Side-chain changes in an antibody Fv against a Bacillaceae cytosolic protein

The target, a cytosolic protein from Bacillaceae or possibly one domain of it: MSFFRALTTRYSKQCETKENHPDSDLKTRYYKGSFNQVFQAAEEIFKGDSNCRVTSASKEHGEIAVEVKGNVPAFLIVTIITVKPYETAIDMNISTEKFSLAGIHGALKSKLLSFYKKFDERFTYIGSGKHAE

The starting antibody Fv: VH: DVQLQESGPSLVKPSQTLSLTCSVTGDPSNVFLLSWIRKFPGNRLEYMGYVVRYGYPEYNPSLKSRISITRDTSKNQYYLDLNSVTTEDTATYYCANEDPDYWGQGTLVTVSA VL: DIVLTQSPATLSVTPGNSVSLSCRASQSVGKKLHWYQQKSHESPRLLIKFGSTLVSGIPSRFSGSGSGTDFTLSINSVETEDFGMYFCQQVGKLPHTFGGGTKLEIK

The predicted pose of the binder on its target:
Amino acid sequence: MSFFRALTTRYSKQCETKENHPDSDLKTRYYKGSFNQVFQAAEEIFKGDSNCRVTSASKEHGEIAVEVKGNVPAFLIVTIITVKPYETAIDMNISTEKFSLAGIHGALKSKLLSFYKKFDERFTYIGSGKHAE
Amino acid sequence: DVQLQESGPSLVKPSQTLSLTCSVTGDPSNVFLLSWIRKFPGNRLEYMGYVVRYGYPEYNPSLKSRISITRDTSKNQYYLDLNSVTTEDTATYYCANEDPDYWGQGTLVTVSA
Amino acid sequence: DIVLTQSPATLSVTPGNSVSLSCRASQSVGKKLHWYQQKSHESPRLLIKFGSTLVSGIPSRFSGSGSGTDFTLSINSVETEDFGMYFCQQVGKLPHTFGGGTKLEIK
Repeated sequence: MSFFRALTTRYSKQCETKENHPDSDLKTRYYKGSFNQVFQAAEEIFKGDSNCRVTSASKEHGEIAVEVKGNVPAFLIVTIITVKPYETAIDMNISTEKFSLAGIHGALKSKLLSFYKKFDERFTYIGSGKHAE
Repeated sequence: DVQLQESGPSLVKPSQTLSLTCSVTGDPSNVFLLSWIRKFPGNRLEYMGYVVRYGYPEYNPSLKSRISITRDTSKNQYYLDLNSVTTEDTATYYCANEDPDYWGQGTLVTVSA
Repeated sequence: DIVLTQSPATLSVTPGNSVSLSCRASQSVGKKLHWYQQKSHESPRLLIKFGSTLVSGIPSRFSGSGSGTDFTLSINSVETEDFGMYFCQQVGKLPHTFGGGTKLEIK
């Protein structure tokens, strides 16, 4: 990550995962489970978290929208896609309308990673990125 | 609940293409990965391949040159095409959903001159 | 391809007795193994997933154990409705191969 990108990222009000993310912690994560297993677990995780409110869940689109309470209030989109038999990807995008201050992206990243940890506890983690299998 | 039903010809001549349809009823929104499996005389099962909702199919390498698995989401149907069949392709053909595990009742296809 | 060898090929049992069916993989599949039952003129029915997880609605007399290359399906106190074919399937590596089956029949 270049110095200028790292500097502007600290002020970003959004943190997302993707296949080829330059931050290895934010690469798309793959889990050993069916779509239904992973989607159900996602609903249970967020509905069971007192700081979270599921605002919508669409199996058809593989998406769950979550309001995240806390010092940095945030909006989370969880995307769930099965790519192979019993291999399912989870992507996340978390954002806030709070003032864009230094460290806000780090707070968003920390919260996103805490949610991934809950999936890691439920499912066998296969890997991350395009070639994780 | 999801119900799966295979349909297509029960008799196909050698060298022709075997074409089957898997129709999904009940709750088709619960089908995210659909597989085709066949059972030969003598109780041998062979996994043929699969297709995912938002992806490409993948096939058993032994069939790769002859097989095509496709879908039409507007009709809630999945298709199996097997080209250049021989009598060795005589089998009961099943479509199956991954979790919940639902199998169609199967359709016997005989390849005979 | 991963070869699954099921033994015995045929198992004769008097109802009320317990049995164990074996499935051996040519290479490790971890816990990625399923067990199916298929009765005459019916489609396969999933009994056990991932080596040991009992599928909802399957009687508790069925259980699965093992990992790696050696797996066992156990049926405690076989009932008359349990007779038929039993198949294992590995789901660790494509193609997801099946075993040759064990026929459970009345003694």

The site spans a loop and helix from Gly33 to Gln37, a helical stretch from Lys59 to His61, and a strand from Ile81 to Lys84 leading into a loop at Pro85 and Tyr86. Lys32 sits on a nearby strand. Antibody residues are marked HC or LC for the heavy or light chain and numbered sequentially along each; unmarked residues are the target's. All structures here are computed, and each change in binding is a prediction from a variant's modelled interface, not a measurement. The parent sequence is the best design so far.

We begin with HC Phe32→Leu, HC Leu33→Thr, LC Lys49→Leu and LC Phe50→Leu. In CDR-H1, HC Phe32 rests against Phe35 and Lys59, and HC Leu33 against Thr82, Lys84 and Pro85. LC Phe50 meets Tyr86, while the framework residue LC Lys49 only grazes Gln37. Predicted binding is much weaker, and the complex cannot be placed reliably. Shrinking three packing side chains at once probably costs too much buried surface, though no single mutation can be blamed.

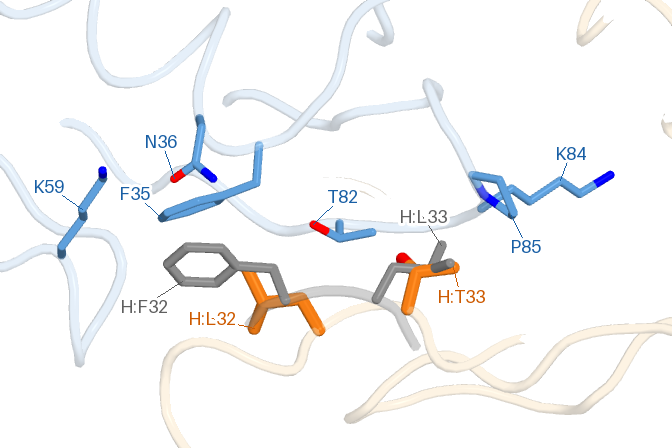
HC Leu33→Thr and HC Phe32→Leu near Phe35, Lys59, Thr82, Lys84 and Pro85, with old side chains gray, new ones orange and target residues blue. The close-ups each come from a single predicted structure, whose polar contacts are dashed; a bond that most other predictions lack is treated as absent in the text.

HC Asn30→Gly removes a CDR-H1 side chain that hydrogen bonds to Lys59. This design ranks lower than the parent sequence, and its orientation on the target is uncertain. With the neighbouring residues as they are, that bond may help hold the loop in place.

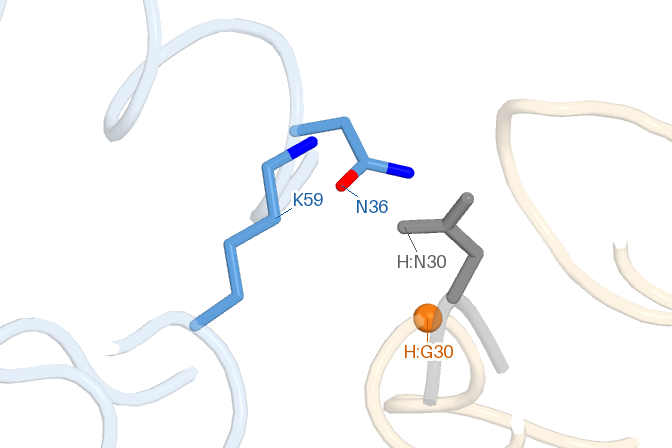
HC Asn30→Gly beside Asn36 and Lys59.

The next design combines HC Tyr50→Asn, HC Val52→Leu and HC Tyr54→Ile in CDR-H2 with LC Lys49→Arg. HC Tyr50 lies against Lys84 and Pro85, HC Val52 against Thr82 and Val83, and HC Tyr54 hydrogen bonds to the Glu60 backbone; LC Lys49 makes only its glancing contact with Gln37. The set is predicted to weaken binding greatly, leaving no dependable model of the interface. Losing two rings while enlarging the valine plausibly spoils the loop's fit to the strand.

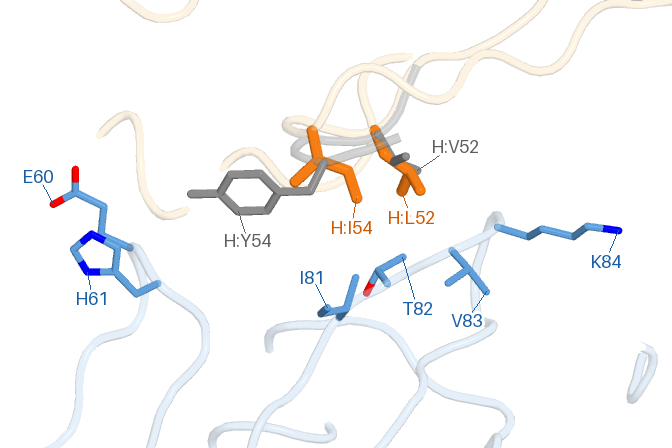
HC Tyr54→Ile and HC Val52→Leu, overlaid on the parent's pose, near Glu60, Ile81, Thr82 and Val83.

HC Phe32→Leu now comes paired with LC Leu94→Phe. The first replaces the ring against Phe35 and Lys59, the second a CDR-L3 residue that just brushes Pro85. The pair ranks far lower, with no convincing docked arrangement. Leucine at HC 32 has now appeared in two poor designs and may cover Phe35 less well, but the added light-chain bulk could also be responsible.

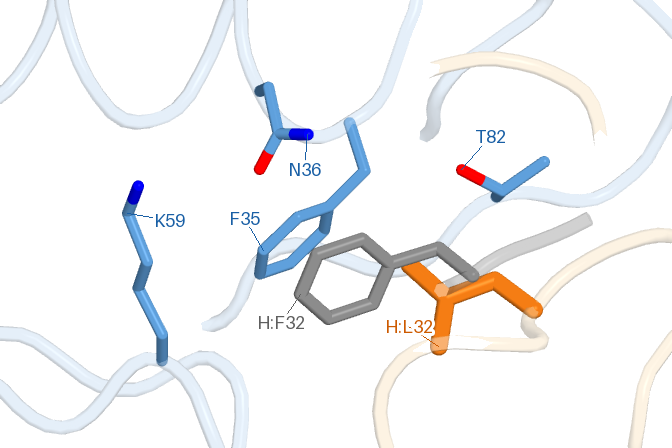
HC Phe32→Leu among Phe35, Asn36, Lys59 and Thr82.

HC Tyr54→Glu exchanges the residue bonded to the Glu60 backbone, and LC Val91→Phe enlarges one that hardly reaches Lys32. Predicted binding is far weaker, and again the geometry is unresolved. A carboxylate cannot donate a hydrogen bond as tyrosine does and might be repelled by Glu60, although the phenylalanine's effect cannot be separated out.

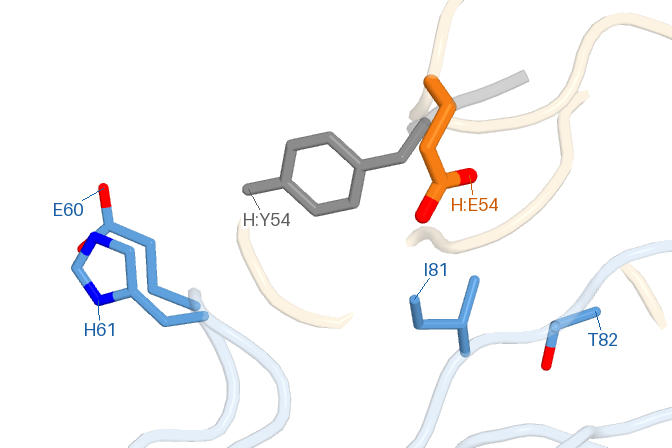
HC Tyr54→Glu, superposed on the parent's pose, near Glu60, His61, Ile81 and Thr82.

Another design takes HC Tyr54→Arg, at that same Glu60 contact, with HC Asp99→Glu in CDR-H3. The aspartate touches and hydrogen bonds to Ser34, and its backbone bonds to Asn36. Together the mutations are predicted to strengthen binding greatly, and this becomes the parent sequence. HC Arg54 lies against Ile81, while HC Glu99 hydrogen bonds to Ser34 and Asn36 and makes a backbone-mediated bond with Tyr86.

The surroundings adjust too. HC Glu58 forms a salt bridge with Lys84, HC Ser29 meets Glu60, and HC Glu98 bonds to the Phe35 backbone while giving up its packing on Tyr86. The HC Asn30 bond to Lys59 goes, as does a close approach of like charges between LC Lys32 and the target's Lys32. Glutamate's extra methylene probably lets it reach more partners, but the credit belongs to the pair.

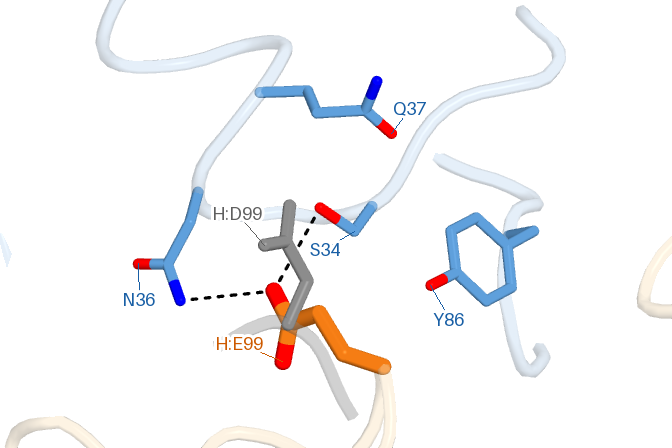
HC Asp99→Glu with Ser34, Asn36, Gln37 and Tyr86.

HC Ser29→Ala takes the hydroxyl off a residue resting on Glu60. Predicted binding is essentially unchanged, so the parent sequence stays. Alanine makes the same contact, suggesting that the hydroxyl contributes little.

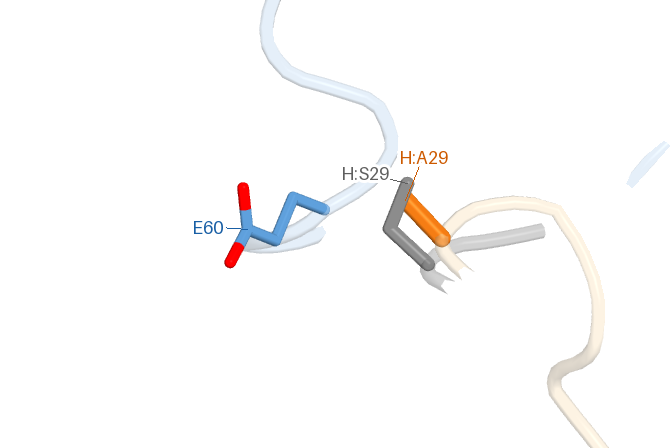
HC Ser29→Ala next to Glu60.

HC Glu99→Asp shortens the residue linked to Ser34, Asn36 and Tyr86, and LC Gly92→Thr adds a side chain where the backbone hydrogen bonds to Lys32. The design ranks much lower. The aspartate returns to its original contacts, without the Tyr86 bond, and LC Thr92 has no consistent partner. HC Glu98 loses its bond to Phe35 and LC Leu94 leaves Pro85, while HC Glu98 and LC His34 pick up packing on Tyr86. Since HC Arg54 is still present, this supports a role for the longer acid, though the threonine may account for some or all of the drop.

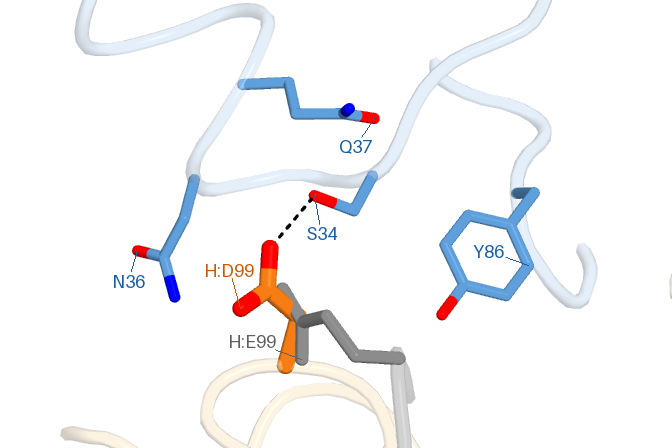
HC Glu99→Asp with Ser34, Asn36, Gln37 and Tyr86.

HC Leu33→Ile and HC Tyr50→Leu alter two residues that both cover Lys84 and Pro85, with the leucine also touching Thr82. They are predicted to weaken binding sharply, and no trustworthy pose emerges. Both replacements are hydrophobic, so shape is the likelier problem: isoleucine branches closer to the backbone, and leucine lacks a flat ring to lay against proline.

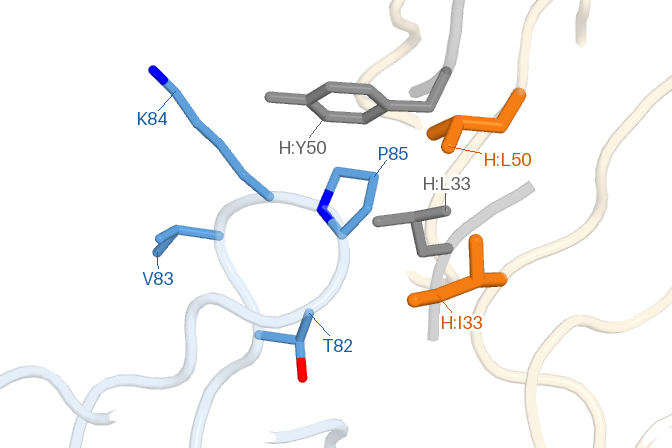
HC Leu33→Ile and HC Tyr50→Leu facing Thr82, Val83, Lys84 and Pro85.

LC His96→Tyr enlarges a CDR-L3 ring that sits on Pro85. Predicted binding is much weaker. The tyrosine still meets Pro85 and HC Asn30 regains its bond to Lys59, but HC Val52 leaves Thr82, the HC Glu58 salt bridge to Lys84 breaks, and LC Lys32 no longer lies against Lys32. In this parent sequence, the larger ring seems to shift the Fv on the target.

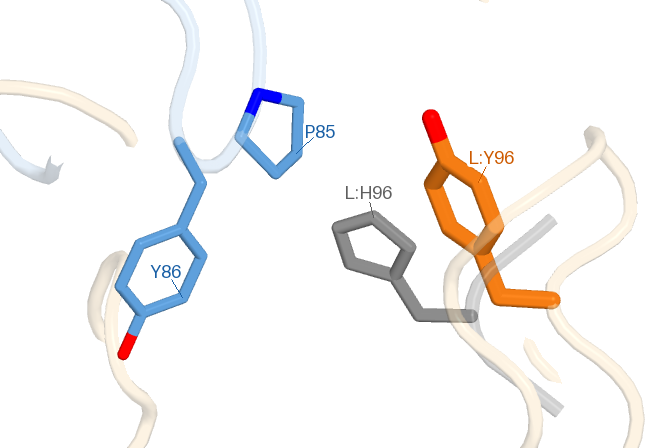
LC His96→Tyr beside Pro85 and Tyr86.

The following design joins HC Asn30→Gly, HC Phe32→Lys, HC Leu34→Val and LC His96→Tyr. In the parent sequence HC Asn30 scarcely reaches Lys59, HC Phe32 rests on Phe35 and Lys59, HC Leu34 has no regular target contact, and LC His96 sits on Pro85. The combination ranks higher, and all four mutations are carried forward. HC Lys32 runs along Phe35 and Thr82 and hydrogen bonds to the backbones of Lys59 and Glu60. The HC Gly30 backbone bonds to Asn36, HC Val34 remains out of contact, and LC Tyr96 only skims Pro85. HC Ser29 gains packing on Lys59 and HC Glu99 on Ser34. On the other side of the ledger, the HC Arg53 bond to Glu60 and the HC Glu58 salt bridge are lost, and LC Lys32 trades packing on Lys32 for a close approach of like charges.

Lysine plausibly suits this spot because its methylenes bury surface while its amino group reaches backbone carbonyls, but no design tests it alone. Notably, HC Gly30 and LC Tyr96 each ranked lower as single mutations, so their effects evidently depend on the residues around them.

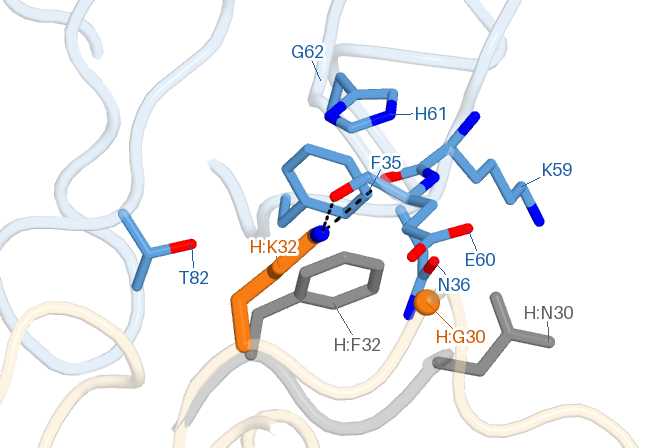
HC Phe32→Lys and HC Asn30→Gly near Phe35, Asn36, Lys59, Glu60 and Thr82.

HC Val52→Phe puts a ring where a small side chain nestles against Thr82. This is predicted to weaken binding severely, and the Fv finds no well-defined position. There is probably little spare room against the strand, which also fits the poor showing of the design with leucine here.

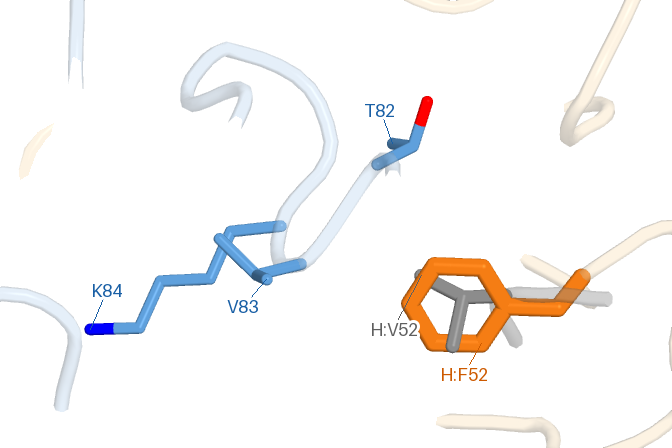
HC Val52→Phe facing Thr82, Val83 and Lys84.

HC Tyr50→Phe removes the hydroxyl from the ring on Lys84 and Pro85, and LC Phe50→Ala removes the ring on Tyr86. The result ranks far below the parent sequence. HC Phe50 keeps both contacts, whereas LC Ala50 makes no lasting one. LC His34 moves onto Tyr86, LC Lys32 packs against Lys32 and the HC Glu58 salt bridge returns, while HC Ser29 leaves Lys59. The missing light-chain ring is the likelier cause, though the hydroxyl could matter too.

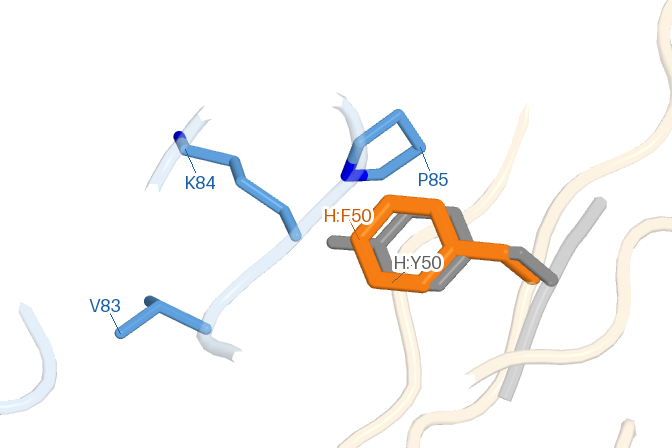
HC Tyr50→Phe near Val83, Lys84 and Pro85.

LC Lys32→Asp reverses the charge of a CDR-L1 residue lying close to the target's Lys32. Predicted binding is stronger, and the mutation is kept. The aspartate forms a salt bridge with that lysine. As this is the only change, the gain can reasonably be attributed to turning a repulsion into an attraction.

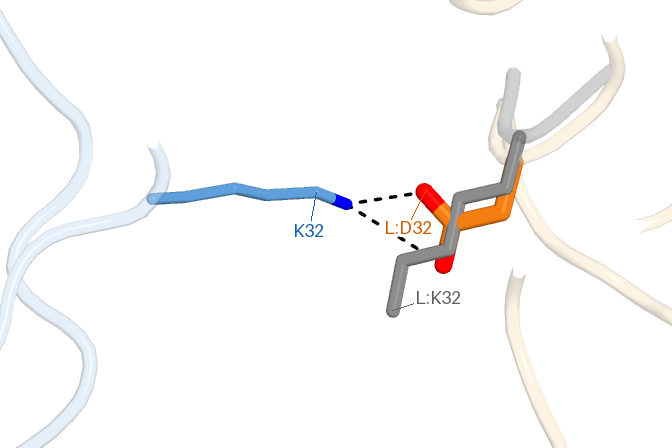
LC Lys32→Asp opposite the target's Lys32.

That design is the best overall, ranking far above the start with a confidently modelled interface. It carries HC Asn30→Gly, HC Phe32→Lys, HC Leu34→Val, HC Tyr54→Arg, HC Asp99→Glu, LC Lys32→Asp and LC His96→Tyr.

Its sequence: VH: DVQLQESGPSLVKPSQTLSLTCSVTGDPSGVKLVSWIRKFPGNRLEYMGYVVRRGYPEYNPSLKSRISITRDTSKNQYYLDLNSVTTEDTATYYCANEEPDYWGQGTLVTVSA VL: DIVLTQSPATLSVTPGNSVSLSCRASQSVGKDLHWYQQKSHESPRLLIKFGSTLVSGIPSRFSGSGSGTDFTLSINSVETEDFGMYFCQQVGKLPYTFGGGTKLEIK

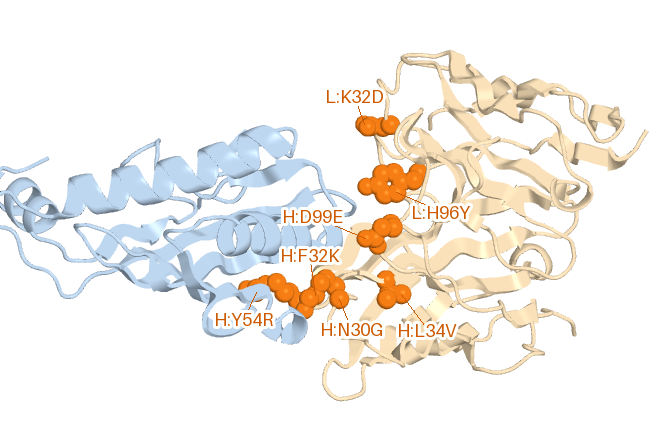
The final complex, with the target pale blue, the Fv pale orange and side chains that differ from the start as orange spheres.

The predictions favor close-fitting cover over Thr82 to Tyr86: leucine at HC 33, a small valine at HC 52, and aromatic rings at HC 50 and LC 50. Around this they favor polar partners, with HC Glu98 and HC Glu99 bonding to the Ser34 to Asn36 segment and Tyr86, and aspartate at LC 32 facing Lys32. HC Lys32 reaching the Lys59 and Glu60 backbones, HC Gly30 by Asn36 and HC Arg54 on Ile81 are also favored, though only as parts of combinations. They argue against bulk at HC 52, a positive charge opposite Lys32 and, less directly, trimming the rings at HC 50 and LC 50 or shortening HC Glu99. HC 29 tolerates serine or alanine, while HC Gly30 and LC Tyr96 should not be assumed to help on their own.